Substitutions in an antibody Fv designed against a Cucurbita bHLH96-like protein

The target is the transcription factor bHLH96-like from Cucurbita, possibly just one domain of it: MASTDRSNSSNPNNVIDIEVSMAECHARIKIRCRKFPKQLRKIVSGLHSLRLTVLQLNVSTAHQIALYSFTLKVEEDCALCSEEEISRGVYQLLCRIQEEAFSV

The starting Fv, numbered sequentially along each chain, is: VH: QVQLQQSGPELVKPGASVKMSCKASGYTFTSHAMGWVKQRTGQGLEWIGEILPQNGDTYYNEKFKDKATLTADKSSNTAYMQLSSLTSEDSAVYFCARLDLSLLFAMAYWGQGTTVTVSS VL: DIELTQSPASLSASVGETVTITCRASGNIGIYLAWYQQKQGKSPQLLVYKASNLADGVPSRFSGSGSGTQYSLKINSLQPEDFGSYYCQHFYSDSPDTFGGGTKLEIK

Backbone model:
């Protein structure tokens, strides 16, 4: 299982924690992060752009923290080949989404 | 298998409110967002908004944010839409439709529609 | 907000013909586009998602294409059941999920 536990560089109080596990052509991703408007749609769109097709989603929120649990199909043309690569790619996606939310 | 059953037609007066329902079966209700679509007679489709039943999060078309209120009841697998301050422009058929995340939000399953008629 | 412009607004064609309906987006929406068919008095039915993927049960005579701002739905060898209205819809995350104005396909 690969995970990324780093603060967003533009806002150190904005922790993004990602856990990834893979089995064959599937991945499970758990994301704990601060909740922002439209964030879920942007995450789903970004995962599809990384060729990770969303099969299932569970969402839980407490105060201002969102917990997203995705079950994904790793498409044959996905360039991310390992749990660590997926974790890094998803982390970069989350950072971009949250930087956009702070700039608006 | 997947079915979205909407409540029956409504005849209402201007200025009133109406609340319609969309009961889901054949899938895990909380696993998909529910969208709502308006269609006036002889006209096209307008997206109203969506709700994620797991946590009640909503996302509205700006045109409808002061007109429509979306809610969901997880215990009855039912999504609701309330329309307020009705005018003749609100007379339409209203559809619920399930957004499929694996299809990138495309709406593969639709309810049969609820007809709302606003008459003076 | 992203607007979708469908053309033509109406089209007359005969059984066996091939027709193409277009959808133009006012901004780049990538593959975030679907096509729906609606027969009079009925709910819409999904035909195409992700711009070019056929939904389950849709005959292979339907095909979607395009990316960016220009999209097409092609119907080869029209059948009697293909007459009705067709709508495109986008799902771009920073804009409401608007529909195109529709194309009514009528028998000639």
């Amino acid at each position: 299982m690969a995970s990324t536990d780093r603060s967003n560089s533009s806002n150190p109080n904005n922790v993004i924690d990602i856990e990834v596990s893979m089995a064959e052509c599937h991945a499970r991703i758990k994301i704990r992060c601060r909740k922002f408007p439209k964030q879920l749609r942007k995450i789903v769109s970004g995962l599809h752009s990384l060729r990770l097709t969303v099969l299932q989603l569970n969402v839980s929120t407490a105060h201002q923290i969102a917990l997203y649990s995705f079950t994904l199909k790793v498409e044959e043309d996905c360039a991310l080949c390992s749990e660590e690569e997926i974790s890094r790619g998803v982390y970069q996606l989350l950072c971009r989404i949250q930087e956009e939310a702070f700039s608006v | 298998q997947v079915q979205l059953q909407q409540s029956g037609p409504e005849l209402v007066k201007p200025g009133a409110s109406v609340k319609m329902s969309c009961k889901a079966s054949g899938y895990t209700f909380t696993s998909h967002a529910m969208g709502w679509v308006k269609q006036r007679t002889g006209q096209g489709l307008e997206w109203i908004g969506e709700i994620l039943p797991q946590n009640g999060d909503t996302y509205y078309n700006e045109k409808f944010k002061d007109k429509a209120t979306l809610t969901a009841d997880k215990s009855s697998n039912t999504a609701y839409m309330q329309l307020s301050s009705l005018t003749s422009e609100d007379s339409a058929v209203y559809f619920c439709a399930r957004l499929d995340l694996s299809l990138l939000f495309a709406m593969a399953y639709w309810g049969q529609g609820t007809t709302v008629t606003v008459s003076s | 907000d992203i607007e979708l412009t469908q053309s033509p607004a109406s089209l007359s064609a005969s059984v066996g013909e091939t027709v193409t309906i277009t959808c133009r987006a006012s901004g780049n929406i990538g593959i975030y586009l679907a096509w729906y068919q609606q027969k009079q008095g009925k709910s819409p039915q999904l035909l195409v998602y992700k711009a070019s993927n056929l939904a389950d049960g849709v005959p292979s005579r339907f095909s979607g294409s395009g990316s960016g701002t220009q999209y097409s739905l092609k119907i080869n060898s029209l059948q009697p059941e293909d007459f009705g209205s067709y709508y495109c819809q986008h799902f771009y995350s920073d804009s409401p999920d608007t529909f195109g104005g529709g194309t009514k396909l009528e028998i000639k």

All structures and binding outcomes here are computer predictions, not measurements.

The first candidate, VH S31D + VH Q54S, is predicted to weaken binding sharply. In the parent, the best design so far, VH S31 grazes target L57, while VH Q54 lies against target N58 and V59 and hydrogen-bonds to the V59 backbone. The candidate adds a charge and shortens a side chain beside this strand, but has no reliable pose to show which matters.

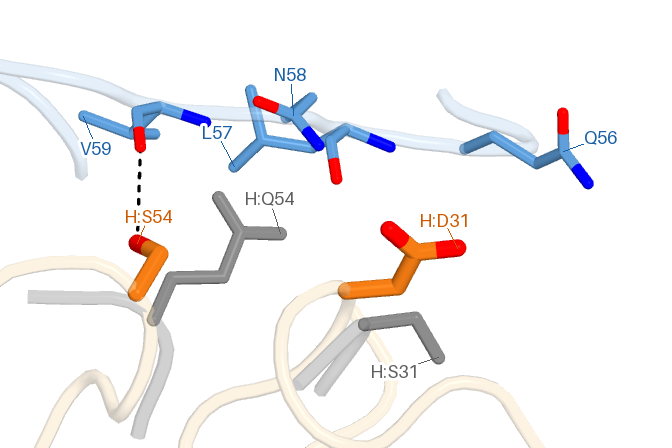
VH S31D + VH Q54S near target Q56, L57, N58 and V59, with old side chains gray, new ones orange and target residues blue. These views use one predicted model apiece and draw its polar contacts as dashes; only those that persist from model to model count as bonds in the text.

VL Y32F + VL S93G is also predicted to be very damaging. VL Y32 rests on target S45 and hydrogen-bonds to its backbone and to S49, while VL S93 leans on target K42. Phenylalanine lacks the hydroxyl and glycine has no side chain, though with the pose uncertain neither loss can be singled out.

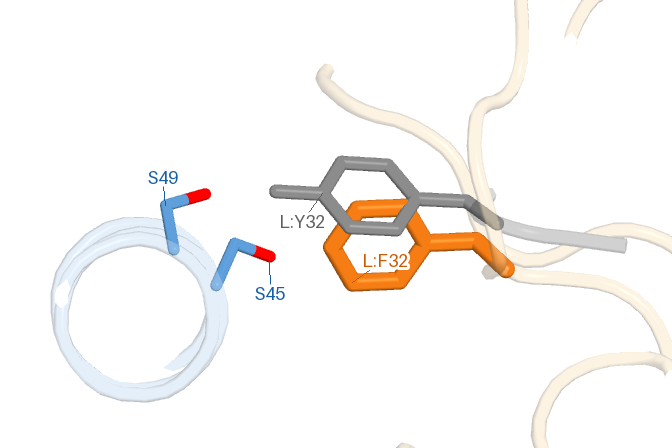
VL Y32F beside target S45 and S49.

With VH D57L + VH S102R, predicted binding weakens. Leucine cannot keep the salt bridge from VH D57 to target K35. VH S102 pairs backbone to backbone with target V54, where a long arginine may be hard to accommodate, although no dependable pose confirms this.

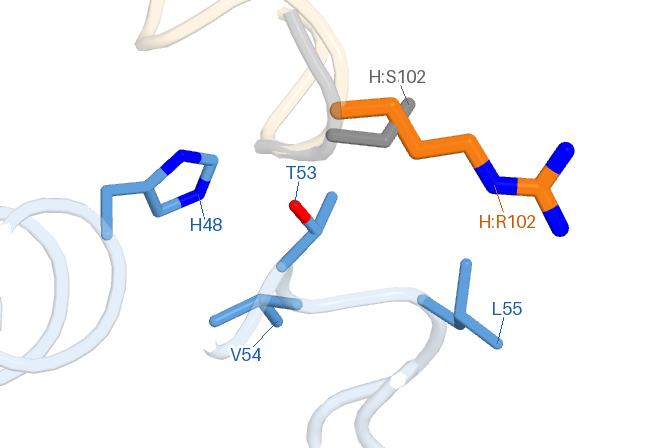
VH S102R near target H48, T53, V54 and L55.

A large predicted loss follows VH Q54H + VL K50Y. Rings replace the glutamine that bonds to the target V59 backbone and the lysine that bonds to target H48. Tyrosine removes a positive charge near target R51, which might seem helpful, but the pair yields no trustworthy pose.

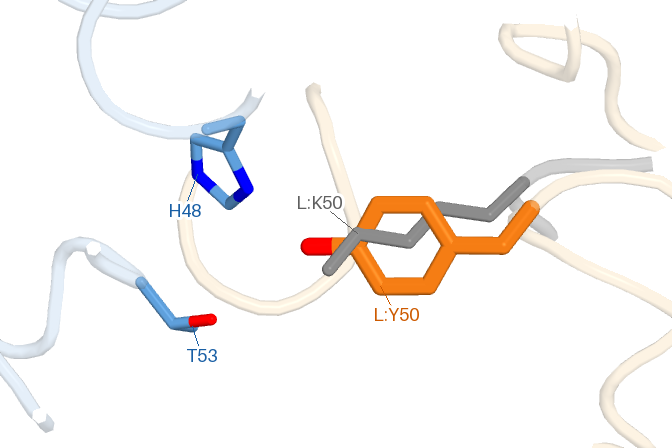
VL K50Y, laid onto the parent's pose, near target H48 and T53.

VH L52P + VH L104F is predicted to weaken binding greatly. The parent's leucines sit against target V59 and H48, respectively. Proline could distort CDR-H2 and phenylalanine could crowd the target helix, but both are guesses without a settled pose.

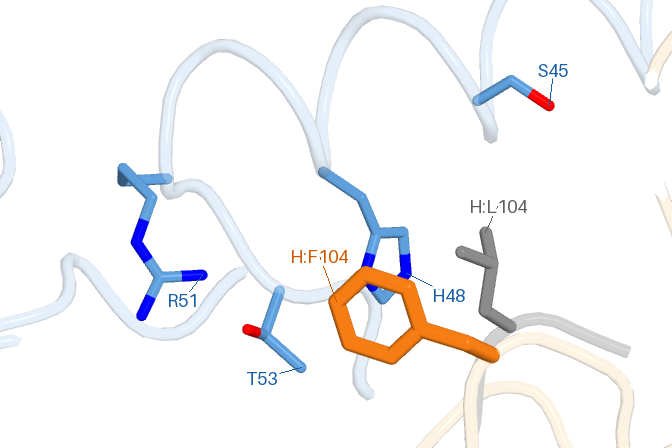
VH L104F, laid onto the parent's pose, near target S45, H48, R51 and T53.

The candidate VH L52I + VH S102H + VH F105W is predicted to be damaging. It reshapes the side chain on target V59, puts a ring at the backbone pairing with target V54, and enlarges the ring lying on target R41 and V44. The model cannot place it reliably, so the cause stays open.

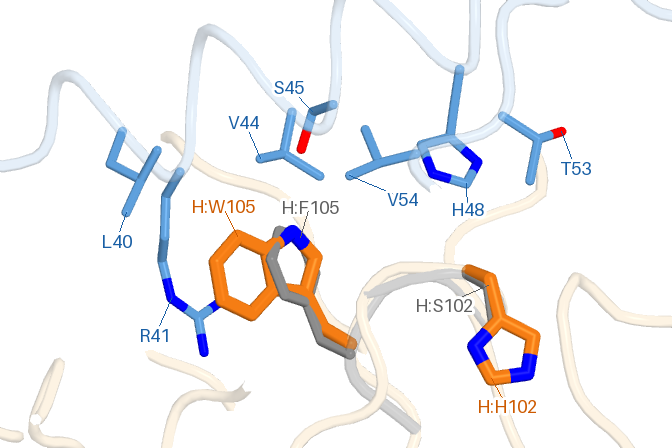
VH F105W + VH S102H among target L40, R41, V44, S45, H48, T53 and V54.

For VH L52F + VL D97N, the prediction is weaker binding. Phenylalanine adds bulk where leucine meets target V59, and neutral asparagine gives up the salt bridge from VL D97 to target R41. Either could be costly, and the pose is again unresolved.

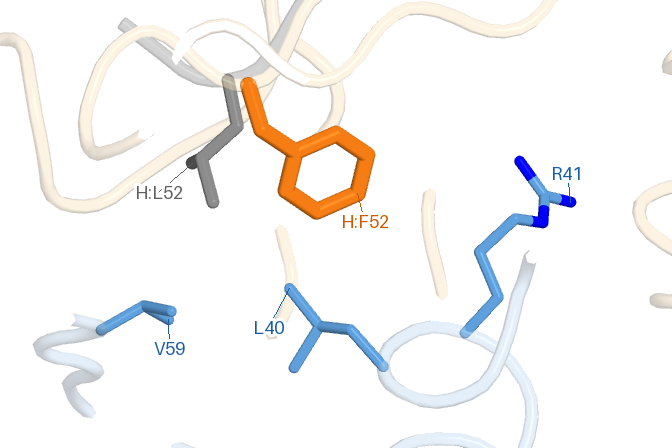
VH L52F near target L40, R41 and V59.

VH Y59Q + VH L101R is predicted to be severely damaging. VH Y59 lies along target K38, while VH L101 nestles against target V54 and L57 and bonds through its backbone to H48. A charged arginine plausibly suits that nonpolar patch poorly, though no firm pose emerges and the tyrosine ring goes too.

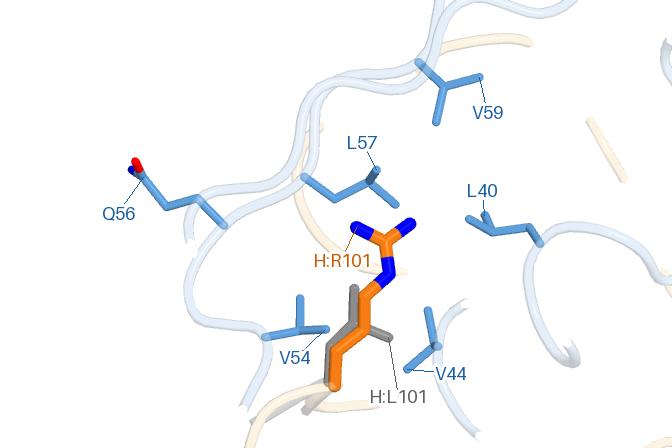
VH L101R, laid onto the parent's pose, among target L40, V44, V54, Q56, L57 and V59.

VH A33L + VH L52I is predicted to strengthen binding. VH A33 has no lasting contact, whereas leucine just reaches target L40 and L57. Isoleucine keeps the contact with target V59 and adds L40, so together they may cover this hydrophobic surface better. VH L52I also appeared in a weaker candidate, a reminder that a combination's outcome need not hold for each member. This candidate becomes the parent.

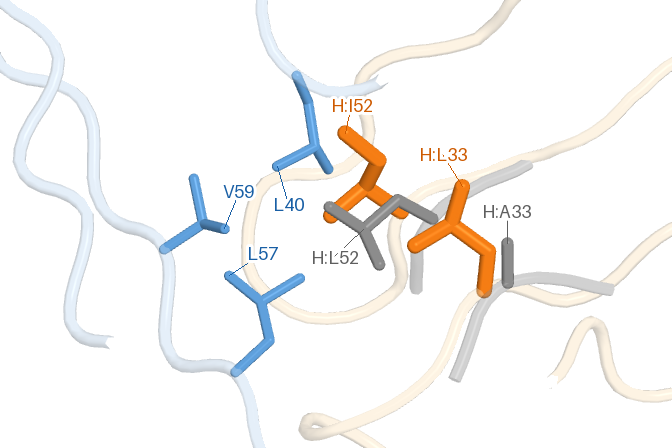
VH L52I + VH A33L near target L40, L57 and V59.

Predicted binding falls steeply with VH D57Y + VH L104N. Tyrosine forfeits the salt bridge to target K35 and finds no steady partner. Asparagine trades leucine's packing on target H48 for hydrogen bonds to S45 and H48 and packing on S45. Meanwhile VH Y59 loses its hydrogen bond to target K38, and VH S102 its pairing with target V54. The new bonds apparently do not repay these losses.

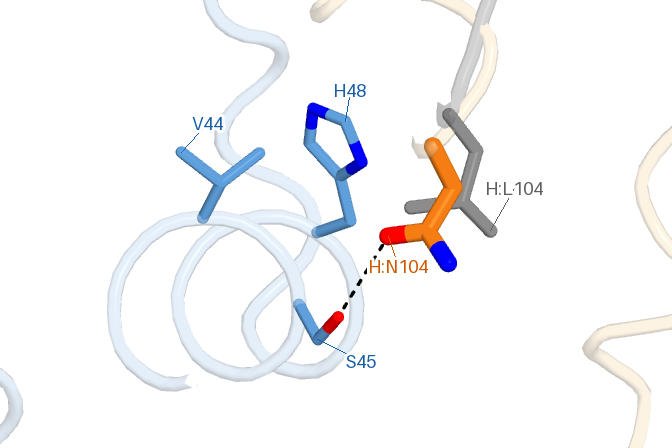
VH L104N beside target V44, S45 and H48.

VH E50D + VL Y32F is predicted to weaken binding. The shorter aspartate keeps the salt bridge to target R41 but no longer packs against it, while phenylalanine rests on target S45 much as tyrosine does. VH Y59 also loses its hydrogen bond to target K38, so a looser fit around K38 and R41 may be responsible.

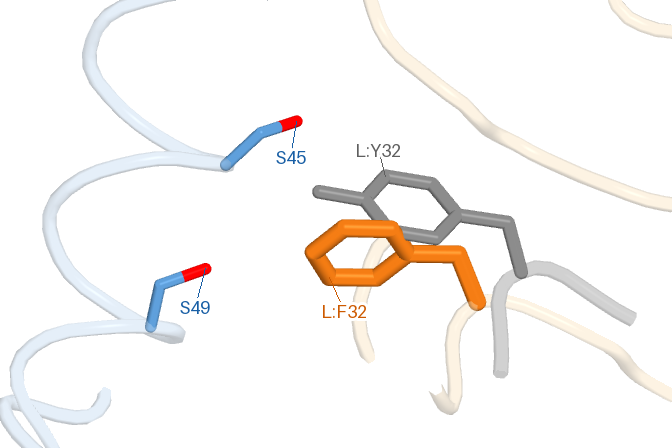
VL Y32F next to target S45 and S49.

VH S102Y + VL S93W is predicted to be highly damaging. In this parent both serines bond through their backbones, VH S102 to target V54 and VL S93 to target K38. Large rings may prevent such close approach, although there is no credible pose to inspect.

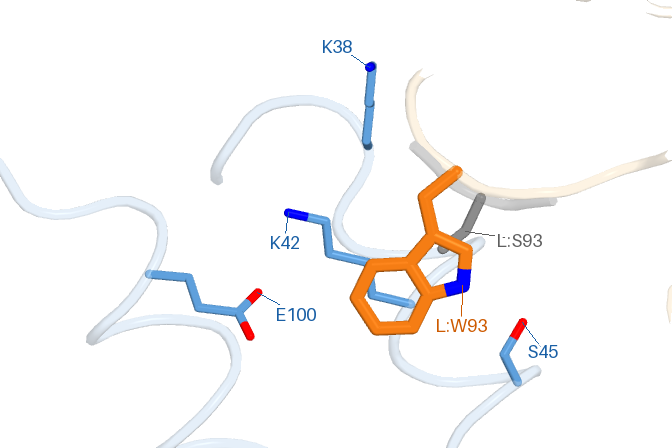
VL S93W near target K38, K42, S45 and E100.

The pair VH Y59K + VH S102G lowers predicted binding. Lysine loses tyrosine's packing and hydrogen bond with target K38 and brings a like charge near target R41. Glycine only brushes target H48, T53 and V54, without the backbone pairing, so shrinking this position offers no evident help either. The bond from VL S93 to target K38 also disappears.

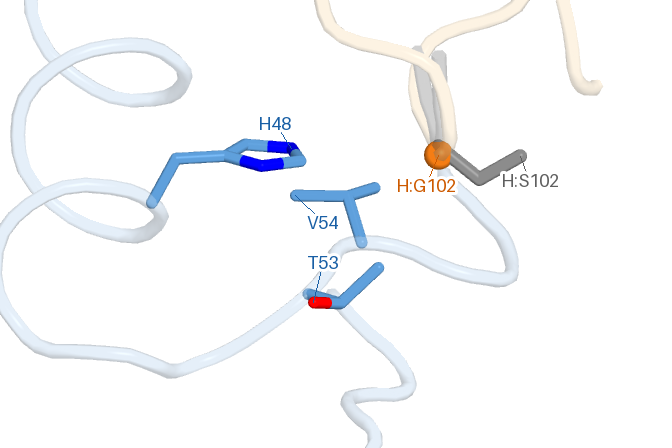
VH S102G near target H48, T53 and V54.

VH I52T + VH Q54S + VL F91H is predicted to be advantageous. Threonine retreats from target V59 and only skims L40, but serine keeps the packing on V59 and adds a hydrogen bond to its backbone, and VH N55 now meets V59 too. VL H91 bonds through its backbone to target R41, which phenylalanine hardly reaches. Smaller side chains may let CDR-H2 settle closer to the strand, though the credit cannot be divided. All three carry into the new parent.

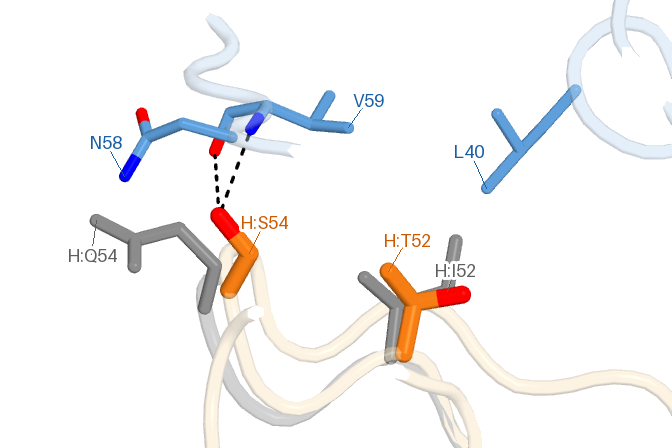
VH Q54S + VH I52T near target L40, N58 and V59.

With VH F105L + VL K50L, the model predicts much weaker binding. VH L105 still meets target R41 but loses V44, and VL L50 cannot hydrogen-bond to target H48. VH L101 and L104 gain contact with target V44, and VL D94 bonds to target K38, yet the backbone bonds from VH L101 to target H48 and VH S102 to target V54 vanish. CDR-H3 seems to shift into a poorer fit.

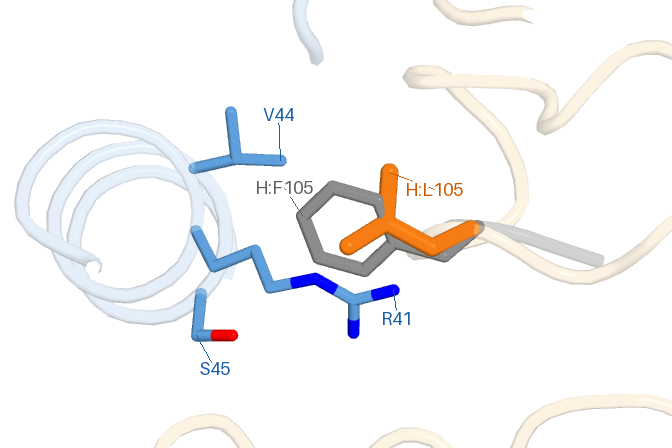
VH F105L beside target R41, V44 and S45.

VH E50Y + VL Y32L is predicted to improve binding. Tyrosine exchanges the salt bridge to target R41 for packing, which VH L33 joins, while VL L32 has only a light touch on target S45. VH S31 gains hydrogen bonds to target Q56 and the L57 backbone. A ring may suit the arginine's long, flat-ended side chain, especially with VL D97 still balancing its charge. Both substitutions join the parent.

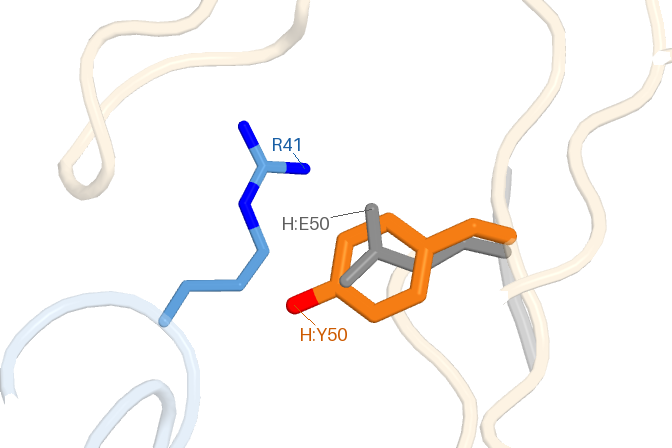
VH E50Y beside target R41.

VH S54Q + VL L32Y, which restores two starting residues, is predicted to weaken binding markedly. Glutamine still touches target V59 but lacks serine's bond to its backbone, and VH S31 stops packing on target Q56. Tyrosine regains fuller contact with target S45, apparently without making up for the looser hold on the strand. The parent stays.

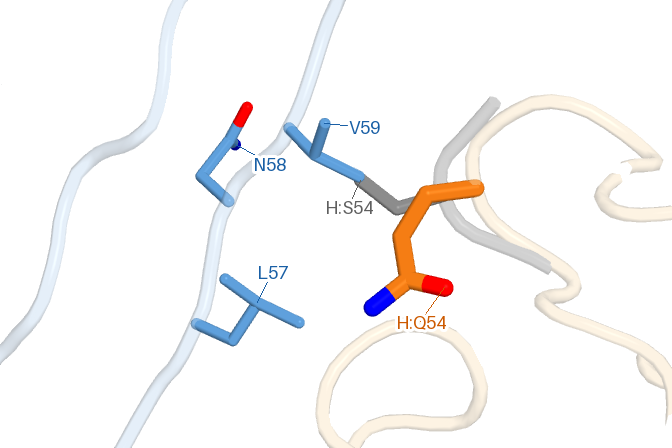
VH S54Q near target L57, N58 and V59.

The best design overall carries VH A33L + VH E50Y + VH L52T + VH Q54S + VL Y32L + VL F91H. It has a confidently modelled interface and is predicted to bind far better than the start: VH: QVQLQQSGPELVKPGASVKMSCKASGYTFTSHLMGWVKQRTGQGLEWIGYITPSNGDTYYNEKFKDKATLTADKSSNTAYMQLSSLTSEDSAVYFCARLDLSLLFAMAYWGQGTTVTVSS VL: DIELTQSPASLSASVGETVTITCRASGNIGILLAWYQQKQGKSPQLLVYKASNLADGVPSRFSGSGSGTQYSLKINSLQPEDFGSYYCQHHYSDSPDTFGGGTKLEIK

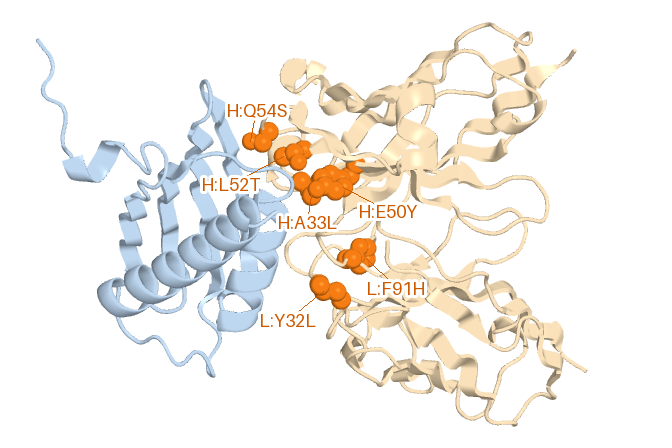
The whole final complex, with the target pale blue, the binder pale orange and side chains that differ from the start as orange spheres.

The predictions favor a binder that grips the target's helix and neighboring strands together, with the caution that no substitution was tried alone. On the helix, target R41 is best served by packing from VH L33, Y50 and F105, an acid at VL D97 and a backbone bond from VL H91. Target V44 suits the ring of VH F105, and target H48 takes packing from VH L104 and hydrogen bonds from VL K50 and the VH L101 backbone.

Along the strands, the model favors hydrophobic VH L101 on target V54 and L57, and compact polar residues elsewhere: VH S102 pairing with V54, VH S31 at Q56 and L57, and VH S54 and N55 at V59 and T61. Target K35 and K42 pair with the acids VH D57 and VL D94, while K38 lies against aromatic VH Y59.

The predictions argue against replacing VH S102 or VL S93, disturbing the CDR-H3 hydrophobic residues, adding positive charge near target R41, or removing the acids at VH D57 and VL D97. They do allow one salt bridge, from VH E50, to give way to close packing, and the combinations they favor all preserve the backbone pairing with target V54.